The target is a DUF1330 domain-containing protein from Bacteroidota, and the binder is a nanobody whose residues are numbered sequentially along the chain shown.

Target: MAITLMVSIKVEDFAKWKAAFDAAASMREKMGIKILGIFQEVVDERSVSLISEYPSLEVAKAILASPEWEAAQQKAGVIGGFQVTYFNKVQ

Starting nanobody: QVQLVESGGGLVQAGGSLRLSCAASGITDSTFVIGWYRQAPGKERELVAGIVVSADVGYYADSVKGRFTISRDNAKNTVYLQMNSLKPEDTAVYYCAALRLGPVFYEYWGQGTQVTVSS

Here is the predicted structure of the unmutated complex.
């Protein structure tokens, strides 16, 4: 059952992060990940939140807990703010 | 060096079943997903099913949920796709792929196996 989640991060440079994020689009598609929205905080453009759909809660947790995922985030310039919230879709 | 060889494709009547096999060699600890993708004539390659190797957890495209099952035999380094209740829409070349996450992303693909579902 697909799961919706929000990931909030701080990036060192938005343009660098966005380029790396866009370069991974094919890989996300092959893992069944859908991006529903990408948001910047109104004042600090380096504070980024993503709303995504993953194939299941179990898959999402496996991906987000992996050292490989963390290494990719660090290479993209993620420097903090790692918060993940899992949602049930109400409407 | 990762090598993937698909087998098990063929011609089958609608409502029938097939089991595809992906024999993988050279798989390392850094391989994150092994999956099945398909390409019908004139269409782009699309996800069918994948398995997250470290968690041994499968996931599926909506179009195949409840009909297809992905599984893995670690001893034989083989990933299977059991396809039940086949429909003509499932006709495609099916490819096995291994995806590696990390500082550098890699994709490794097999040669494909044809599945044809006649009505």
């Amino acid at each position: 059952m697909a799961i919706t989640l929000m990931v909030s991060i701080k990036v060192e440079d938005f343009a660098k992060w966005k380029a790396a994020f866009d370069a991974a689009a094919s890989m996300r598609e092959k893992m069944g990940i859908k991006i529903l929205g990408i948001f910047q905080e109104v004042v600090d453009e380096r504070s980024v939140s993503l709303i995504s759909e993953y194939p299941s809660l179990e898959v999402a947790k496996a991906i987000l807990a992996s050292p490989e995922w963390e290494a990719a985030q660090q290479k993209a310039g993620v420097i903090g703010g790692f918060q993940v919230t899992y949602f049930n879709k109400v409407q | 060096q990762v090598q993937l060889v698909e087998s098990g494709g063929g011609l089958v009547q609608a409502g029938g079943s097939l089991r595809l096999s992906c024999a993988a060699s050279g798989i390392t600890d850094s391989t994150f997903v092994i999956g099945w993708y398909r390409q019908a004539p004139g269409k782009e390659r699309e996800l069918v099913a994948g398995i997250v190797v470290s968690a041994d957890v499968g996931y599926y495209a909506d179009s195949v949920k409840g009909r297809f099952t992905i599984s893995r035999d670690n001893a034989k380094n083989t990933v299977y796709l059991q396809m039940n209740s086949l429909k003509p829409e499932d006709t495609a070349v099916y490819y096995c792929a291994a995806l590696r996450l990390g500082p550098v992303f890699y994709e490794y693909w097999g040669q494909g196996t044809q599945v044809t579902v006649s009505s």

Both the complexes and the binding outcomes described here are computed from models of target and nanobody together, not measured in a lab.

Could arginine in place of Val57, together with isoleucine in place of Leu101, weaken the interaction with the target? Yes, the prediction is a much weaker binder, so the starting design remains the parent. In the parent, Val57 in CDR2 touches the target's Glu58, while Leu101 in CDR3 nestles against the target's Met27, Met31 and Glu68. An arginine near Glu58 sounds attractive on charge alone, but the model finds no placement for this variant that it trusts. That leaves no new contacts to read, and no way to say which mutation does the damage.

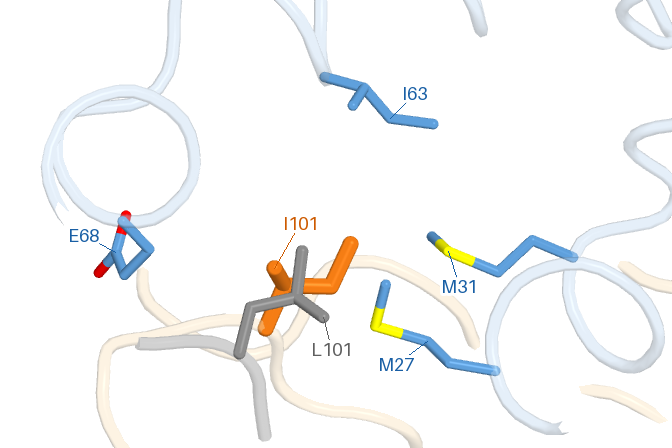
Isoleucine in place of Leu101, with the old side chain in gray, the new one in orange and the target's Met27, Met31, Ile63 and Glu68 in blue. These views use one predicted model apiece and draw its polar contacts as dashes; the text counts only contacts that most of the models share.

If valine in place of Tyr59 were the only difference from the parent, would binding remain the same? No, it is predicted to decrease sharply, and the parent stands. Tyr59 sits in CDR2, where its side chain hydrogen-bonds to the backbone of the target's Lys30 and its bulk rests on the target's Met31, Pro55 and Val59. The valine variant has no reliably modeled pose. A likely reason is size: valine is far smaller than tyrosine and can cover much less of that greasy patch.

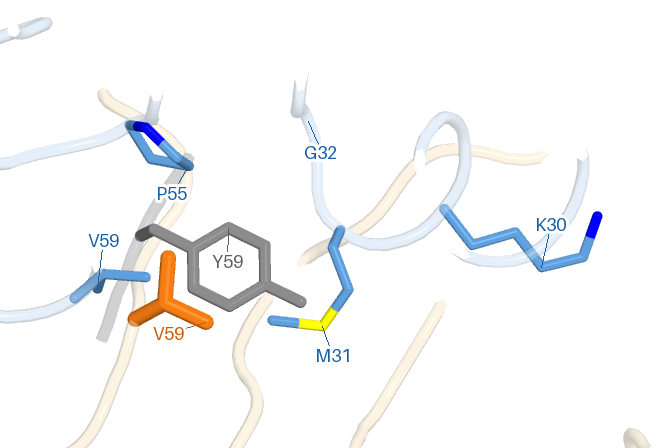
Valine in place of Tyr59, near the target's Lys30, Met31, Gly32, Pro55 and Val59.

Say whether the combination of leucine for Phe32, isoleucine for Leu99 and isoleucine for Pro103 hurts or helps the nanobody's binding to the target. It hurts, by a wide margin in the prediction, and the parent is unchanged. Phe32 in CDR1 covers the target's Met31, Ile63 and Ser66; Leu99 in CDR3 lies against its Met27 and Lys30; Pro103, also in CDR3, touches its Ala71. All three replacements are still nonpolar, so greasiness alone evidently isn't enough to keep the modeled binding. Again there is no dependable pose, and the three effects can't be separated.

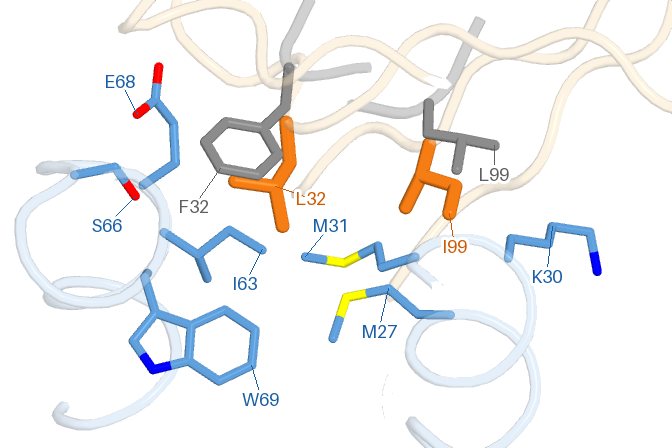
Leucine in place of Phe32 and isoleucine in place of Leu99, near target residues including Met27, Met31, Ile63 and Glu68.

For binding to the target, is the variant with valine in place of Leu101 an upgrade or a downgrade? An upgrade, according to the prediction, and it becomes the new parent. Val101 keeps contact with the target's Met27 and Glu68 but gives up Met31. Elsewhere, the nanobody's Phe32 now reaches Glu68, and its Val52 reaches Ala62 and Ile63, while Tyr59 loses its hydrogen bond to the backbone of Lys30. Perhaps the smaller side chain lets neighboring parts of the nanobody settle closer. Since this is a single mutation, the predicted gain belongs to it.

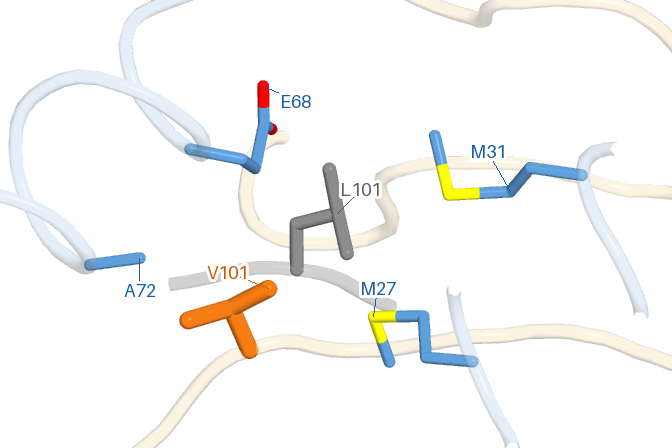
Valine in place of Leu101, near the target's Met27, Met31, Glu68 and Ala72.

Could glutamate in place of Asp29, combined with histidine in place of Tyr59, weaken the interaction? Yes, the model expects a severe loss, and the parent holds. Asp29 in CDR1 only grazes the target's Glu68, and glutamate keeps the same negative charge. Tyr59 matters more in the parent, resting on the target's Met31, Pro55 and Val59. Histidine is smaller and more polar, which probably suits that nonpolar surface poorly. Still, the variant has no trustworthy pose, and the pair was tested only together.

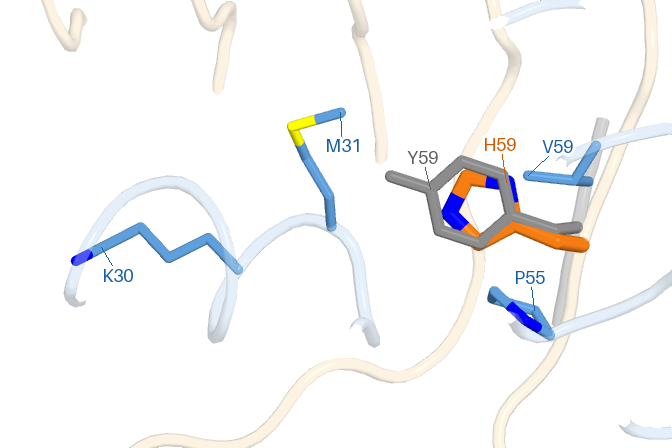
Histidine in place of Tyr59, near the target's Lys30, Met31, Pro55 and Val59.

If leucine in place of Tyr59 and phenylalanine in place of Pro103 were the only differences from the parent, would binding remain the same? No, it is predicted to fall steeply, so neither mutation is kept. This time there is a pose to inspect. Leu59 holds on to the target's Val59 but loses Met31 and Pro55. Position 103 keeps its backbone hydrogen bond to the target's Lys75, while the nanobody's Phe105 loses touch with Ala72. Leucine is nonpolar, but it is smaller than tyrosine and lacks the ring, which may be why it covers less here.

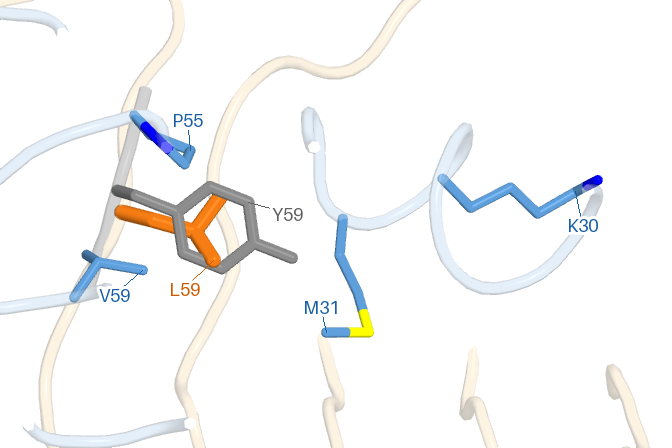
Leucine in place of Tyr59, near the target's Lys30, Met31, Pro55 and Val59.

Say whether glutamine for Tyr59 plus arginine for Tyr106 hurts or helps binding to the target. The prediction says it hurts badly, and the parent survives. Gln59 still meets the target's Pro55 and Val59 but no longer Met31, and the nanobody's Val52 lets go of Ile63. Position 106, in CDR3, has only marginal contact with Met27 before and after. A polar glutamine is likely a poor match for a nonpolar patch, though the arginine can't be cleared of blame.

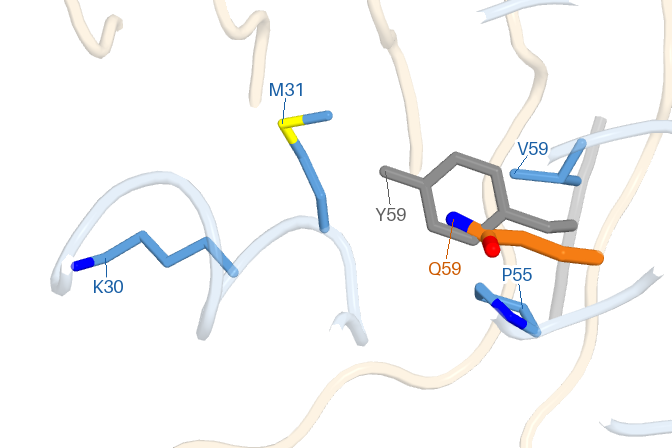
Glutamine in place of Tyr59, near the target's Lys30, Met31, Pro55 and Val59.

For binding to the target, is the variant with glutamine for Arg100 and leucine for Tyr106 an upgrade or a downgrade? A downgrade, in the model's estimate, though not a drastic one; the parent remains. Both positions lie in CDR3 and sit at the fringe of the interface, close to the target's Met27 without really engaging it, and that is as true after the change as before. The one listed loss is between the nanobody's Val52 and the target's Ala62. These contacts don't really explain the result.

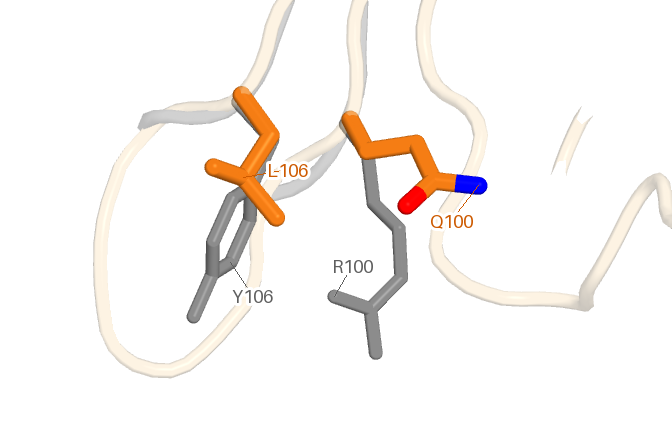
Glutamine in place of Arg100 and leucine in place of Tyr106, with no target residue close enough to be drawn.

Could asparagine for Asp29, isoleucine for Pro103 and isoleucine for Glu107, taken together, weaken the interaction? Yes, binding is predicted to be weaker, and the parent stays put. Glu107 in CDR3 forms a salt bridge with the target's Lys30 and a hydrogen bond with its Ser26. Ile107 still touches Lys30 but has no charge to offer, a plausible part of the loss. Position 103 also gives up its backbone hydrogen bond to Lys75, while position 29 stays at the edge of Glu68. The three mutations share the blame.

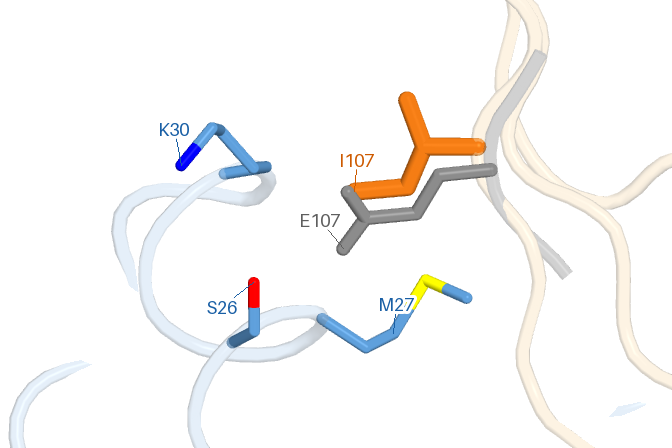
Isoleucine in place of Glu107, near the target's Ser26, Met27 and Lys30.

If methionine in place of Val52 and isoleucine in place of Glu107 were the only differences from the parent, would binding remain the same? No, a large decrease is predicted, and the parent is kept. Val52 in CDR2 fits against the target's Ala62 and Ile63, and Glu107 pairs with Lys30 as before. Isoleucine cannot replace that charge, and methionine is longer than valine, but with no credible pose the model doesn't show how either one behaves.

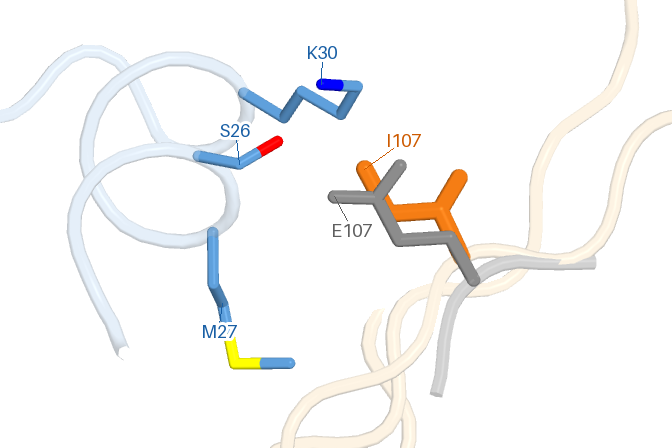
Isoleucine in place of Glu107, laid onto the earlier design's pose, near the target's Ser26, Met27 and Lys30.

Say whether leucine for Arg100, asparagine for Phe105 and leucine for Tyr106 hurts or helps binding to the target. The trio helps, by the model's reckoning, and all three mutations carry forward into a new parent. The contacts would hardly suggest it. Phe105 in CDR3 touches the target's Ala23, Ala24, Met27 and Ala72, whereas Asn105 keeps only Met27. Positions 100 and 106 remain peripheral, near Met27, and Val52 loses Ala62. The predicted gain comes without a visible cause, and it belongs to the set, not to any one member.

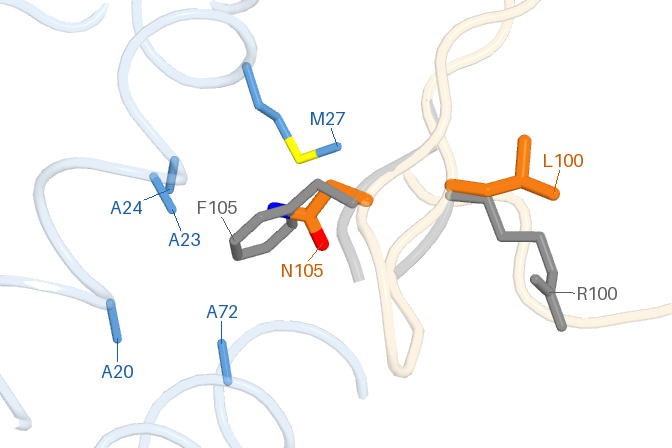
Asparagine in place of Phe105 and leucine in place of Arg100, near the target's Ala20, Ala23, Ala24, Met27 and Ala72.

For binding to the target, is the variant with phenylalanine in place of Val101 an upgrade or a downgrade? A downgrade, the prediction says, so Val101 stays. This is despite extra contact: Phe101 keeps the target's Met27 and Glu68 and adds Trp69 and Ala72. Meanwhile the nanobody's Ala55 loses the target's Ala62. The bulky ring may gain surface locally at the expense of the fit elsewhere.

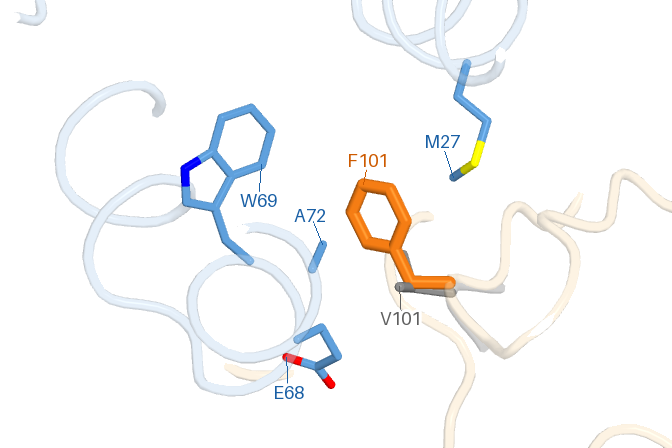
Phenylalanine in place of Val101, near the target's Met27, Glu68, Trp69 and Ala72.

Could phenylalanine for Val101, now joined by aspartate for Glu107, weaken the interaction? Yes, it is expected to bind less well than the parent, which is retained. Phe101 touches the target's Glu68 and Trp69 but loses Met27. Asp107 preserves the salt bridge with Lys30, being equally negative, but drops the hydrogen bond to Ser26. Several other contacts vanish too: Val52 with Ile63, Ala55 with Ala62, and the backbone hydrogen bond from Gly102 to Lys75. The large ring is again a reasonable suspect, but this pair alone can't settle the role of aspartate.

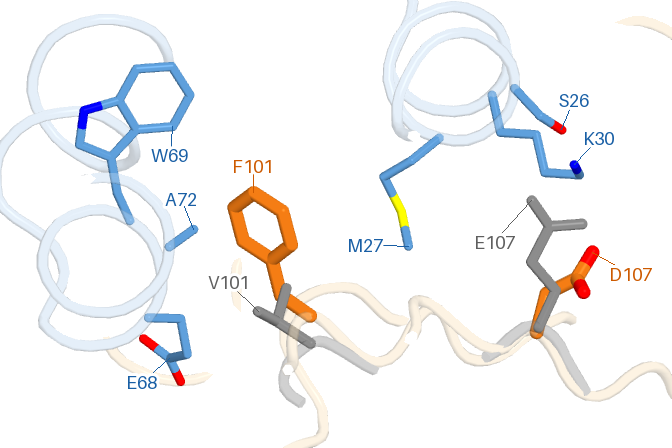
Phenylalanine in place of Val101 and aspartate in place of Glu107, near target residues including Ser26, Met27, Lys30, Glu68 and Trp69.

If phenylalanine in place of Tyr59 and aspartate in place of Glu107 were the only differences from the parent, would binding remain the same? No, it is predicted to increase, and this variant becomes the parent. Phe59 keeps all three of tyrosine's neighbors on the target, Met31, Pro55 and Val59, and Asp107 keeps the salt bridge with Lys30 while losing Ser26. The nanobody's Lys65 gains a side-chain hydrogen bond to the backbone of Pro55. On the debit side, Val101 loses Met27, and the nanobody's Glu44 now lies near the target's Glu29, a pairing of like charges. Phenylalanine probably works because it retains the large nonpolar ring. How the gain divides between the two mutations is unknown.

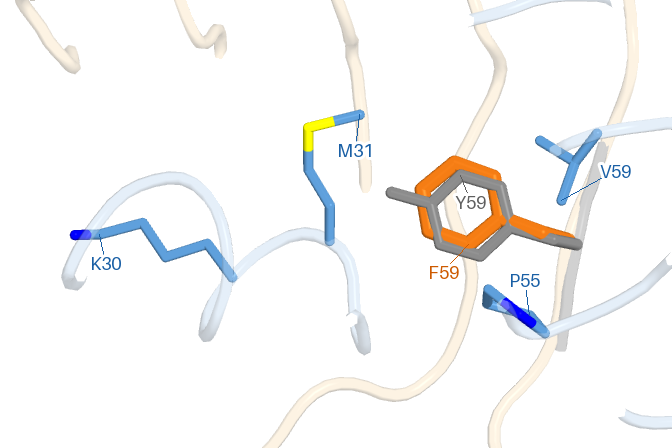
Phenylalanine in place of Tyr59, near the target's Lys30, Met31, Pro55 and Val59.

Say whether returning Phe59 to tyrosine, with phenylalanine for both Val101 and Val104, hurts or helps binding to the target. It hurts, as predicted, and the parent is unchanged. On contacts alone this looks generous: Phe101 reaches the target's Met27, Met31, Glu68 and Trp69, Phe104 reaches Lys75, and Tyr59 keeps its three neighbors. Yet Val57 loses Ala62, and Lys65 loses its hydrogen bond to the backbone of Pro55. More contact clearly doesn't guarantee a better prediction, and the three mutations can't be told apart.

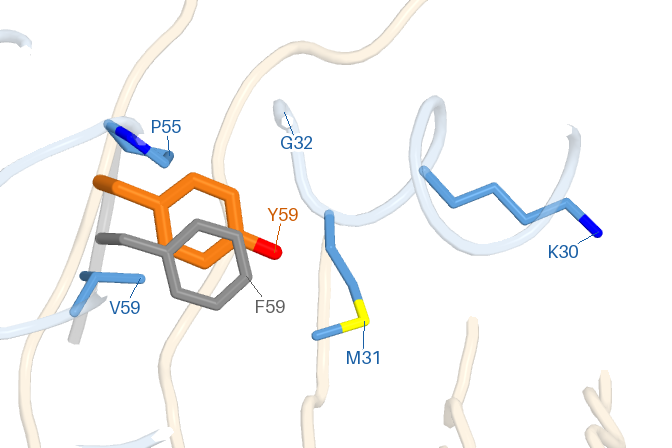
Tyrosine in place of Phe59, near the target's Lys30, Met31, Gly32, Pro55 and Val59.

For binding to the target, is the variant with isoleucine for Val33 and phenylalanine for Val101 an upgrade or a downgrade? A downgrade, and a heavy one in the prediction; the parent holds. Val33 in CDR1 rests on the target's Met31, but the larger Ile33 has only a glancing contact with it. Phe101 touches Glu68, just as Val101 does, so its extra size buys nothing visible.

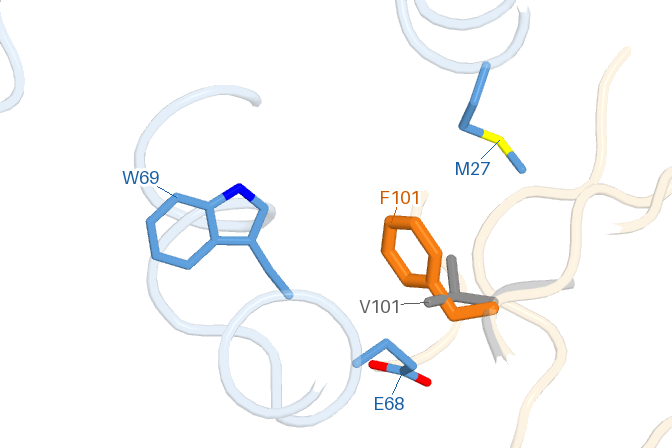
Phenylalanine in place of Val101, near the target's Met27, Glu68 and Trp69.

Could phenylalanine in place of Val101, this time on its own, weaken the interaction with the target? Yes, it likely does, though the predicted drop is smaller than with Ile33 alongside. Phe101 touches the target's Glu68, Ala71 and Ala72, where Val101 meets only Glu68. The added contacts don't translate into better predicted binding, which fits the idea that the ring is too bulky here. The comparison also hints that Ile33 does harm of its own.

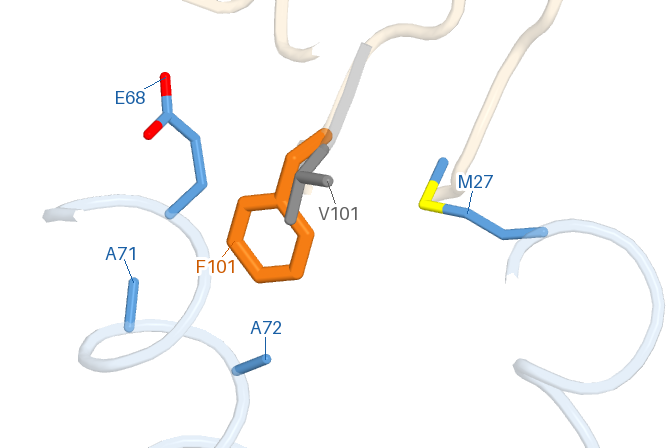
Phenylalanine in place of Val101, near the target's Met27, Glu68, Ala71 and Ala72.

The parent left standing is the best design overall, predicted to bind far better than the starting nanobody. It carries Phe59, Leu100, Val101, Asn105, Leu106 and Asp107.

Final nanobody: QVQLVESGGGLVQAGGSLRLSCAASGITDSTFVIGWYRQAPGKERELVAGIVVSADVGFYADSVKGRFTISRDNAKNTVYLQMNSLKPEDTAVYYCAALLVGPVNLDYWGQGTQVTVSS

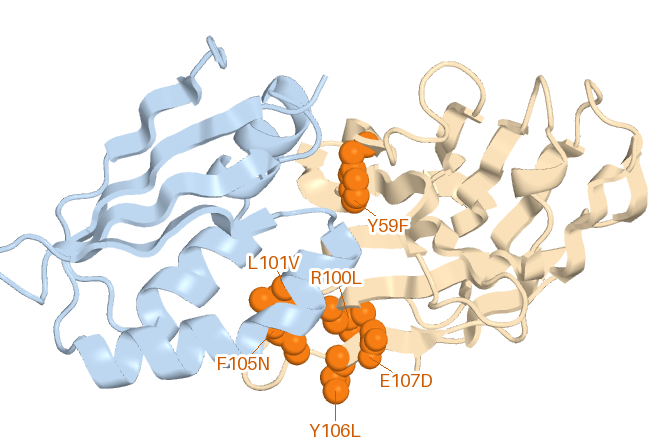
The whole final complex, with the target in pale blue, the nanobody in pale orange and the side chains that differ from the start as orange spheres.

What does this target want from a binder? The predictions favor a large, nonpolar aromatic side chain at position 59, set against the target's Met31, Pro55 and Val59. Valine alone fails badly there, and histidine, leucine and glutamine all appear in variants that fare just as poorly. Tyrosine serves in earlier parents, while phenylalanine arrives in the best design alongside another mutation.

Position 101 favors a compact valine near Glu68. Leucine is predicted to be worse, and phenylalanine loses every time, including twice on its own. Position 107 favors a negative charge to pair with the target's Lys30. Both variants with isoleucine there lose, though always in company, and aspartate preserves the salt bridge.

Position 33 seems best left as valine against Met31. Phe32, Val52 and Leu99 supply further nonpolar contact in the final model, and the variants that change them lose, but never as single mutations. The set of Leu100, Asn105 and Leu106 is favored as a group, for reasons the contacts don't reveal.

The things to avoid are small or polar replacements at 59, extra bulk at 101 and loss of the charge at 107. The broader lesson is to be wary of counting contacts: in these predictions, a side chain that touches more of the target often makes a worse binder.